How does a small protein hold a site made largely of strand edges and loops? Exposed backbone needs hydrogen-bond partners to make up for the water it loses, while the nonpolar side chains beside it need a close-fitting cover. That is the problem posed here by a YARHG domain-containing protein from Rhodobacterales, the target for a 68-residue minibinder.

Target sequence: MKLIVPLLALAAATPAVAGDYCADLWFTRNAIIDRAGYCFGSTLGQRLFDNGDCIAKSVSLSDADKAKVALIQQQEKDAACRVDTNRTALDLPDIATRRRLIDLPVSDGLESACIGWLGDPVPLRAGHSQNTNVIGQILPGDTISYGHLPEGGWTYVTISSGDWQIKSAGWYHFEAYQETCAQYAG

Starting binder: MPLPSYNGEFGGIKLMVIRNVNKPPKYIIRLRSKSGEVIEIPFYSDEELEKALEEFEKIGFVRRPSRF

The predicted pose of the binder on its target:
Amino acid sequence: MKLIVPLLALAAATPAVAGDYCADLWFTRNAIIDRAGYCFGSTLGQRLFDNGDCIAKSVSLSDADKAKVALIQQQEKDAACRVDTNRTALDLPDIATRRRLIDLPVSDGLESACIGWLGDPVPLRAGHSQNTNVIGQILPGDTISYGHLPEGGWTYVTISSGDWQIKSAGWYHFEAYQETCAQYAG
Amino acid sequence: MPLPSYNGEFGGIKLMVIRNVNKPPKYIIRLRSKSGEVIEIPFYSDEELEKALEEFEKIGFVRRPSRF
């Protein structure tokens, strides 16, 4: 009964366009293409990626990269994604970290979190391998936000404090650690 | 069997179950609108949560996979 009254109070709000799933997918797909030497024509592509050393408007991808691009294109189609490539910025708060990754993550479109990490510090890496650089960390009390497809016992995460400002991000080797949290969301 | 984490959606409203390990309330249902407005509802037992989730599913919330 009281659930209805709070929801009715929200009814006056104009729905916001939630674009970070589509922005996430768009970034990963185009980062793969950029690394293959693609010369972007769009404003967004030129702003987000360095076109100064590009090779061509048609590039060759490995079989693995082709498969990942195809998966992402299907996800974009299924979600009716419409990233506006005439803009100069993308709604992707962790973009600085994304540019530094060895292995690019694919969003799964889900939201889950470990709120209040209770374990020892955990390194976050540039790729889903112990052979990649440490680029971040999980500390006691941190929130771990999940939302990307796992690869080989690793997943890409973003780390925040209680104010939800991202303070770290990277590939988390979740199979190597006991996940222990004050709260479990989603 | 402990209640699984729950991630649901209906009419652009997202429902997430938050489980507190060591202090009340034992669970929180968080509802988030498309505009980002949040309502949180506390639950103090598995039975209370289960009944609430059944009502949300009757309304039309569809369960989605979650990590937990």

Nothing here is measured: the structures are computed, and every effect on binding is a judgment drawn from the modelled interface.

At the start, the binder's first strand pairs with the target's C-terminal stretch, Ala182 to Gly186, and the binder's tail lies across target Leu110, Ser112 and Tyr146. Each trial makes one or more replacements in the running best, initially the starting binder, and is compared with it.

What happens with serine in place of Asn7, in the binder's N-terminal loop? The variant is a far better predicted binder and becomes the running best. Asn7 hydrogen bonded to the backbone of target Glu111, whereas the serine has no lasting contact. Binder Ser5 now bonds to that backbone, and binder Leu3 settles against target Tyr184 and Ala185. The smaller side chain may let the surrounding loop sit more snugly.

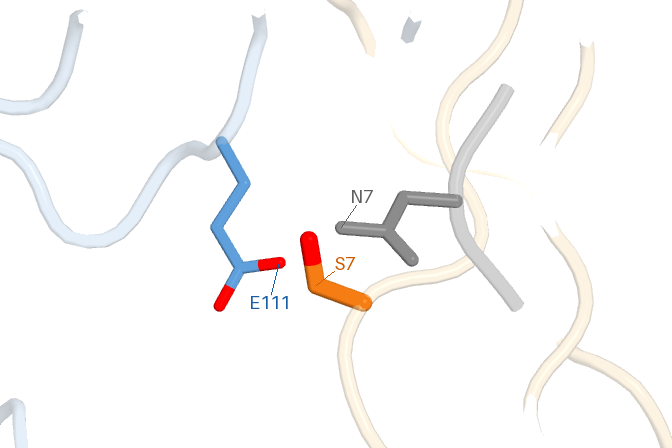
Serine in place of binder Asn7 near target Glu111, with the old side chain gray, the new one orange and target residues blue. Dashes in these pictures mark polar contacts in a single prediction; the text counts only contacts that most of the models share.

How does the binder fare with threonine in place of Ser7, glutamine in place of Lys14, phenylalanine in place of Arg19 and valine in place of Phe68? The set is computed to be strongly unfavorable and is dropped. Binder Lys14 had a salt bridge to target Glu111, Arg19 paired its backbone with target Tyr184, and Phe68 rested among target Ser112, Ala113, Tyr146, Glu179 and Tyr184. The variant cannot be placed reliably. Losing the charge or the ring could matter, but neither is tested alone.

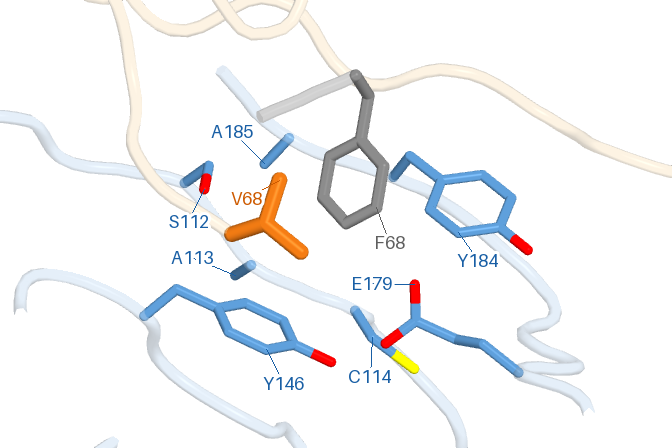
Valine in place of binder Phe68, laid onto the earlier pose beside target Ser112, Ala113, Tyr146 and Tyr184.

What about methionine in place of Leu3, alanine in place of Ser7, leucine in place of Ile28 and tyrosine in place of Arg30? This is a much poorer predicted binder, so the running best stands. Binder Leu3 covered target Tyr184, Ala185 and Gly186, but the methionine finds no stable partner. The pose moves, and binder Ser5 trades the backbone of target Glu111 for that of Gly186. The other replaced positions make faint contact at most, making Leu3 a plausible but unproven cause.

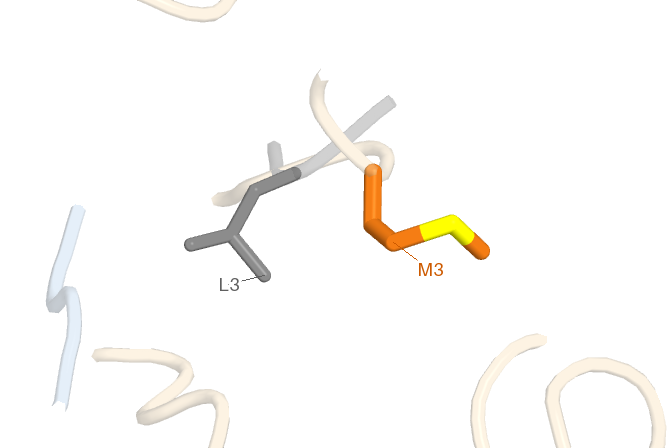
Methionine in place of binder Leu3, with no target residue near enough to draw.

What follows from threonine in place of Ser7, tyrosine in place of Arg30, threonine in place of Arg64 and valine in place of Phe68? Together they are computed to be highly unfavorable, and none is kept. Binder Arg64's hydrogen bond to the backbone of target Gly109 disappears, and Val68 holds none of the ring's contacts. Binder Arg67 gains a salt bridge to target Asp108, apparently without compensating. Valine may be too short for the ring's niche, though the blame cannot be divided.

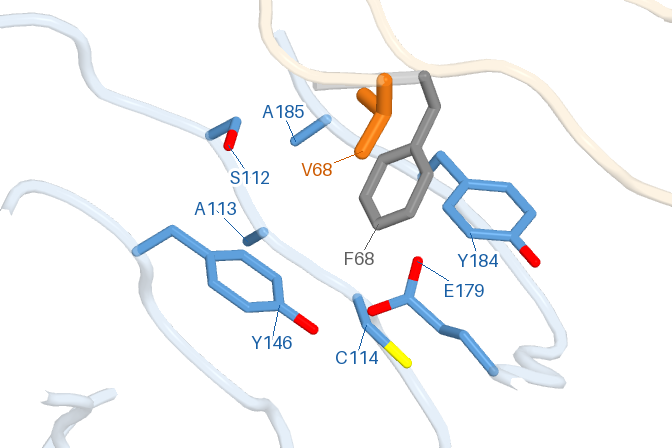
Valine in place of binder Phe68, with target Ser112, Ala113, Cys114, Tyr146 and Tyr184.

What does threonine in place of Met16, in the binder's first strand, do? It is computed to be about neutral and is not adopted. The methionine leaned on target Ala185, while the threonine only grazes Ala185 and Gly186. In this design, that nonpolar contact seems to contribute little.

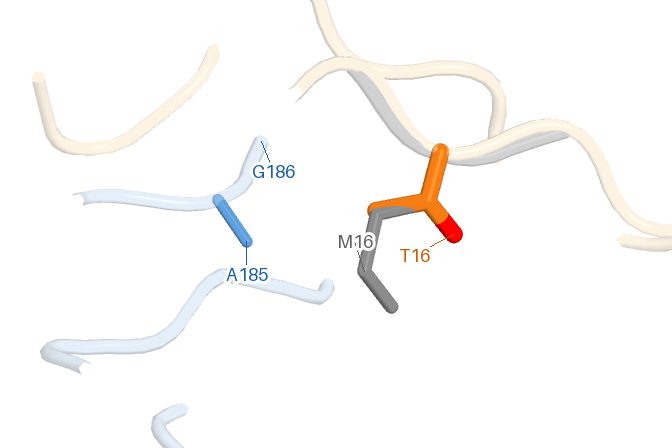
Threonine in place of binder Met16, beside target Ala185 and Gly186.

And aspartate in place of Leu3? The result is a far poorer predicted binder, which is discarded. The leucine's contacts with target Tyr184, Ala185 and Gly186 vanish, the pose shifts, and binder Ser5 loses its bond to target Glu111. A carboxylate is costly to strip of water and makes a poor cover for a nonpolar surface. This lone replacement suggests that the leucine anchors the loop, as the earlier methionine variant also hints.

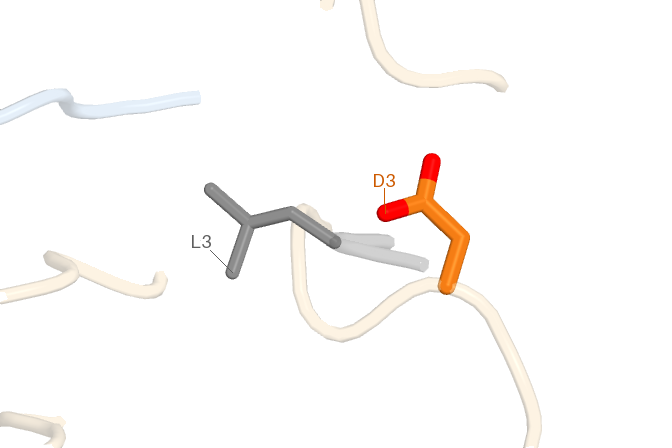
Aspartate in place of binder Leu3, with no target residue within drawing range.

What comes of proline in place of Ser7 with threonine in place of Ser45? The pair is computed to be very unfavorable and is left behind. Neither binder serine had a persistent target contact, and the variant has no dependable pose, so contacts do not explain the result. Proline could distort the N-terminal loop, but its effect is not isolated.

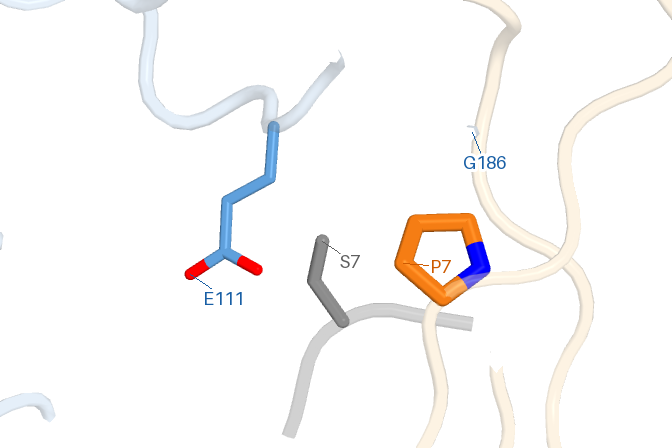
Proline in place of binder Ser7, laid onto the earlier pose near target Glu111 and Gly186.

How do tyrosine in place of Phe10 and proline in place of Val21 fare? They give a better predicted binder, and both enter the running best. Binder Tyr10 reaches target Ala11 and Thr14, where the phenylalanine had no regular contact. Binder Pro21, just past the first strand, still nestles against target Ala182 and Tyr184, although without an amide hydrogen it gives up valine's backbone bond to Ala182. Binder Arg64 also loses its bond to target Gly109. Added packing or a stiffer strand end might outweigh those losses.

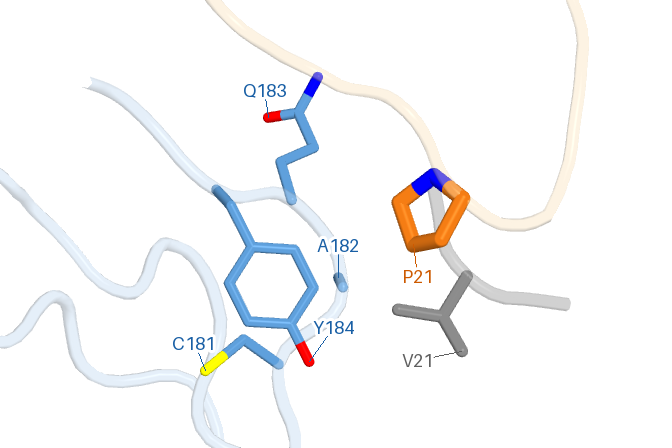
Proline in place of binder Val21, alongside target Cys181, Ala182, Gln183 and Tyr184.

What is the effect of isoleucine in place of Ser66, in the binder's tail? It is computed to be strongly unfavorable and is rejected. The serine sat against Gly186, the target's terminal residue, and the variant yields no trustworthy pose. A bulky, branched side chain may not fit so near that polar chain end.

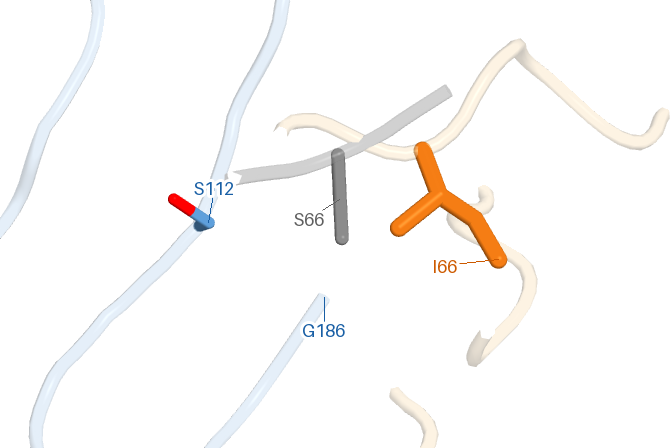
Isoleucine in place of binder Ser66, near target Ser112 and Gly186.

What if the binder has serine in place of Tyr10? It is about as good a predicted binder, and the tyrosine stays. Packing against target Ala11 and Thr14 gives way to a light touch on Ala12 and Ala13. The ring therefore seems dispensable, which points toward binder Pro21 as the source of the earlier gain without proving it.

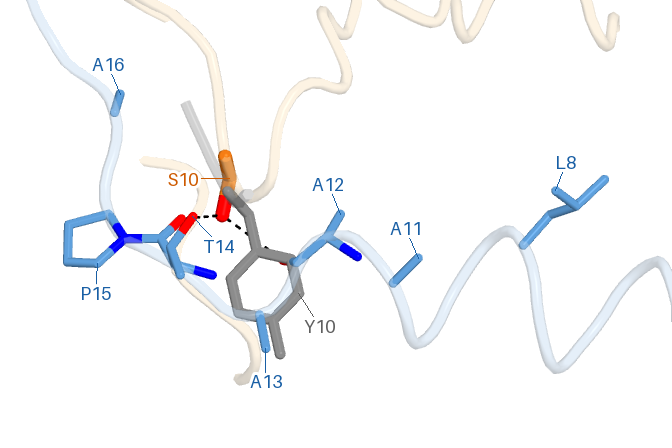
Serine in place of binder Tyr10, beside the target stretch from Ala11 to Ala16.

How does leucine in place of Ser7 turn out? The variant is a much poorer predicted binder and goes no further. The serine merely brushed target Gly109, while the leucine presses against target Glu111. The pose moves, parting binder Pro21 from target Ala182 and binder Ser66 from target Gly186. As with asparagine, a larger side chain here seems to make its own contact at the expense of the wider fit.

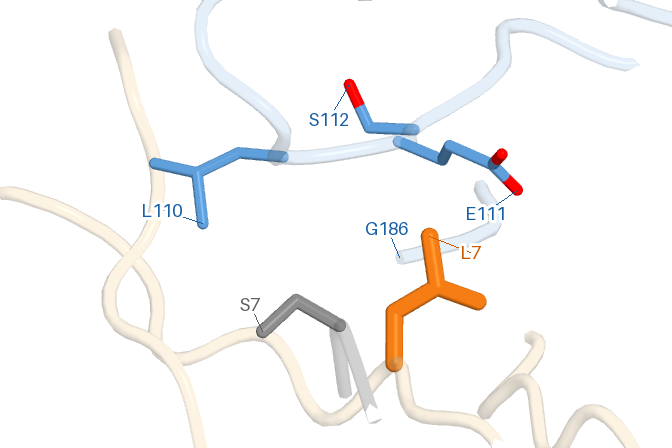
Leucine in place of binder Ser7, with target Leu110, Glu111, Ser112 and Gly186.

What about tyrosine in place of Pro4, in the same loop? This replacement is computed to be highly unfavorable, so the proline remains. It had only glancing contact with target Gly186, too little to explain why the variant has no reliable pose. Proline's rigidity may help position its binder neighbors, Leu3 and Ser5.

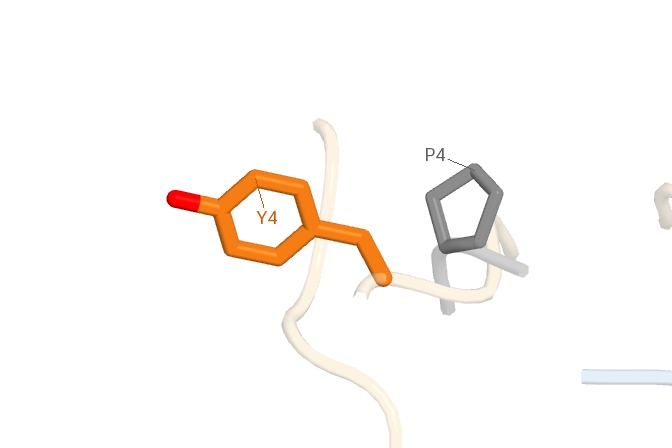
Tyrosine in place of binder Pro4, with no target residue close enough to show.

What does valine in place of Arg64 bring? Predicted binding is essentially unchanged, and the running best keeps its arginine. Both side chains lie against target Leu110, suggesting that nonpolar contact matters more here than charge. The pose shifts, with binder Ile39 meeting target Pro6 and Leu10 while binder Ser5 loses its bond to target Glu111.

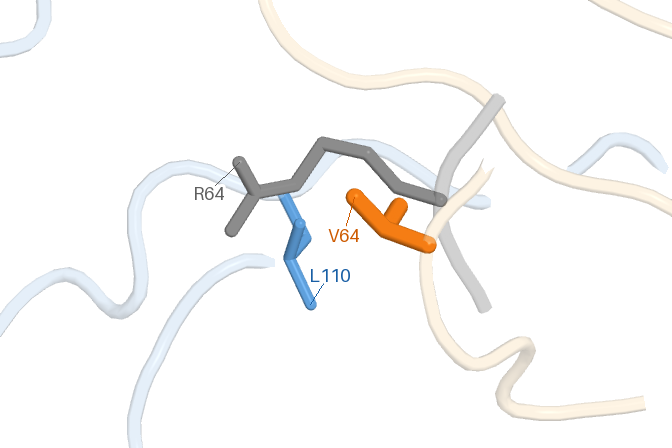
Valine in place of binder Arg64, next to target Leu110.

What happens with valine in place of Glu9, methionine in place of Leu31, tryptophan in place of Ile41 and leucine in place of Phe56? The combination is computed to be favorable and becomes the running best. Binder Val9 forms a backbone hydrogen bond with target Ala16, where the glutamate only skimmed Pro15 and Ala18. Trp41 in the binder's third strand meets target Lys2 and Leu3, and Leu56 in its helix also meets target Leu3; neither position had a firm contact before. Binder Met31 has no lasting partner. In the shifted pose, binder Tyr6 pairs its backbone with target Glu111. Covering the target's hydrophobic N-terminal stretch plausibly helps, but no single replacement can take the credit.

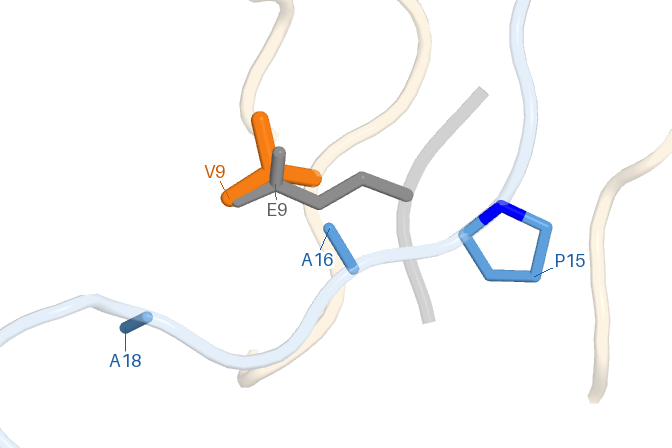
Valine in place of binder Glu9, with target Pro15, Ala16 and Ala18.

How does the design respond to serine in place of Glu55 and tyrosine in place of Arg67? It becomes a far poorer predicted binder, and neither is retained. Binder Glu55 had no consistent target contact, whereas Arg67 lay against target Tyr146 and formed a salt bridge with target Glu179. The variant cannot be positioned with confidence. Losing that charge pair is the likelier cause, although removing glutamate could also unsettle the binder's helix.

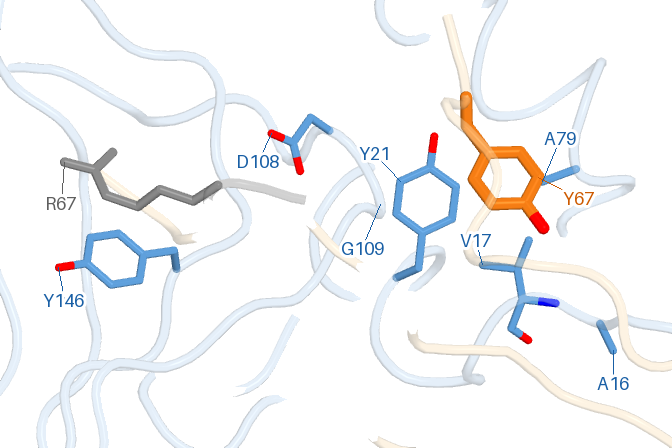
Tyrosine in place of binder Arg67, laid onto the earlier pose near target Asp108, Gly109 and Tyr146.

What results from threonine in place of Met16 with isoleucine in place of Pro21? The pair is computed to be strongly unfavorable and is set aside. Binder Ile21 keeps the packing against target Ala182 and Tyr184 and restores the backbone bond to Ala182. Yet the pose shifts, and binder Tyr6 loses its hold on target Glu111. Threonine was tolerated earlier, which casts suspicion on losing the proline. However, binder Met16 now also reaches target Trp164, a contact threonine lacks, so either replacement could contribute.

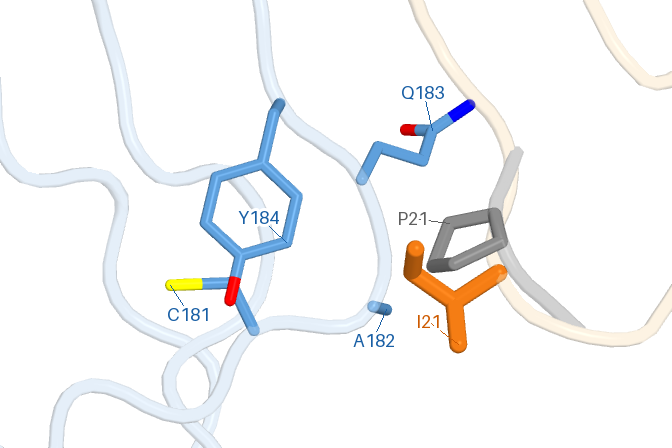
Isoleucine in place of binder Pro21, beside target Cys181, Ala182, Gln183 and Tyr184.

The overall best design carries Ser7, Val9, Tyr10, Pro21, Met31, Trp41 and Leu56. It is a far better predicted binder than the start, with a confidently modelled interface.

Final binder: MPLPSYSGVYGGIKLMVIRNPNKPPKYIIRMRSKSGEVIEWPFYSDEELEKALEELEKIGFVRRPSRF

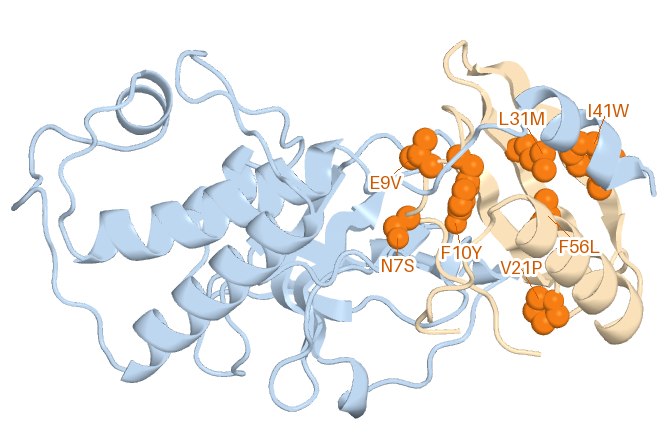
The whole final complex, with the target pale blue, the binder pale orange and side chains that differ from the start as orange spheres.

What, then, does this target want? The predictions favor a strand whose backbone, at binder Val17 and Arg19, pairs with target Gly186 and Tyr184, followed by proline at position 21. They favor an N-terminal loop with leucine at position 3 over target Tyr184 and Ala185, proline at 4 and a small serine at 7, with Ser5 and Tyr6 bonding to the backbone of target Glu111.

In the binder's tail, they favor a small residue at 66 and, on evidence from combined replacements, a positive charge at 67 for target Glu179 and an aromatic ring at 68 against target Tyr146 and Tyr184. Nonpolar side chains at binder positions 41 and 56, facing target Leu3, are likewise supported only as part of a set. Binder positions 10 and 64 appear more forgiving. The predictions argue against a negative charge at binder position 3, tyrosine at 4 and bulk at 7 or 66, and against adding a local contact that disturbs the rest of the interface.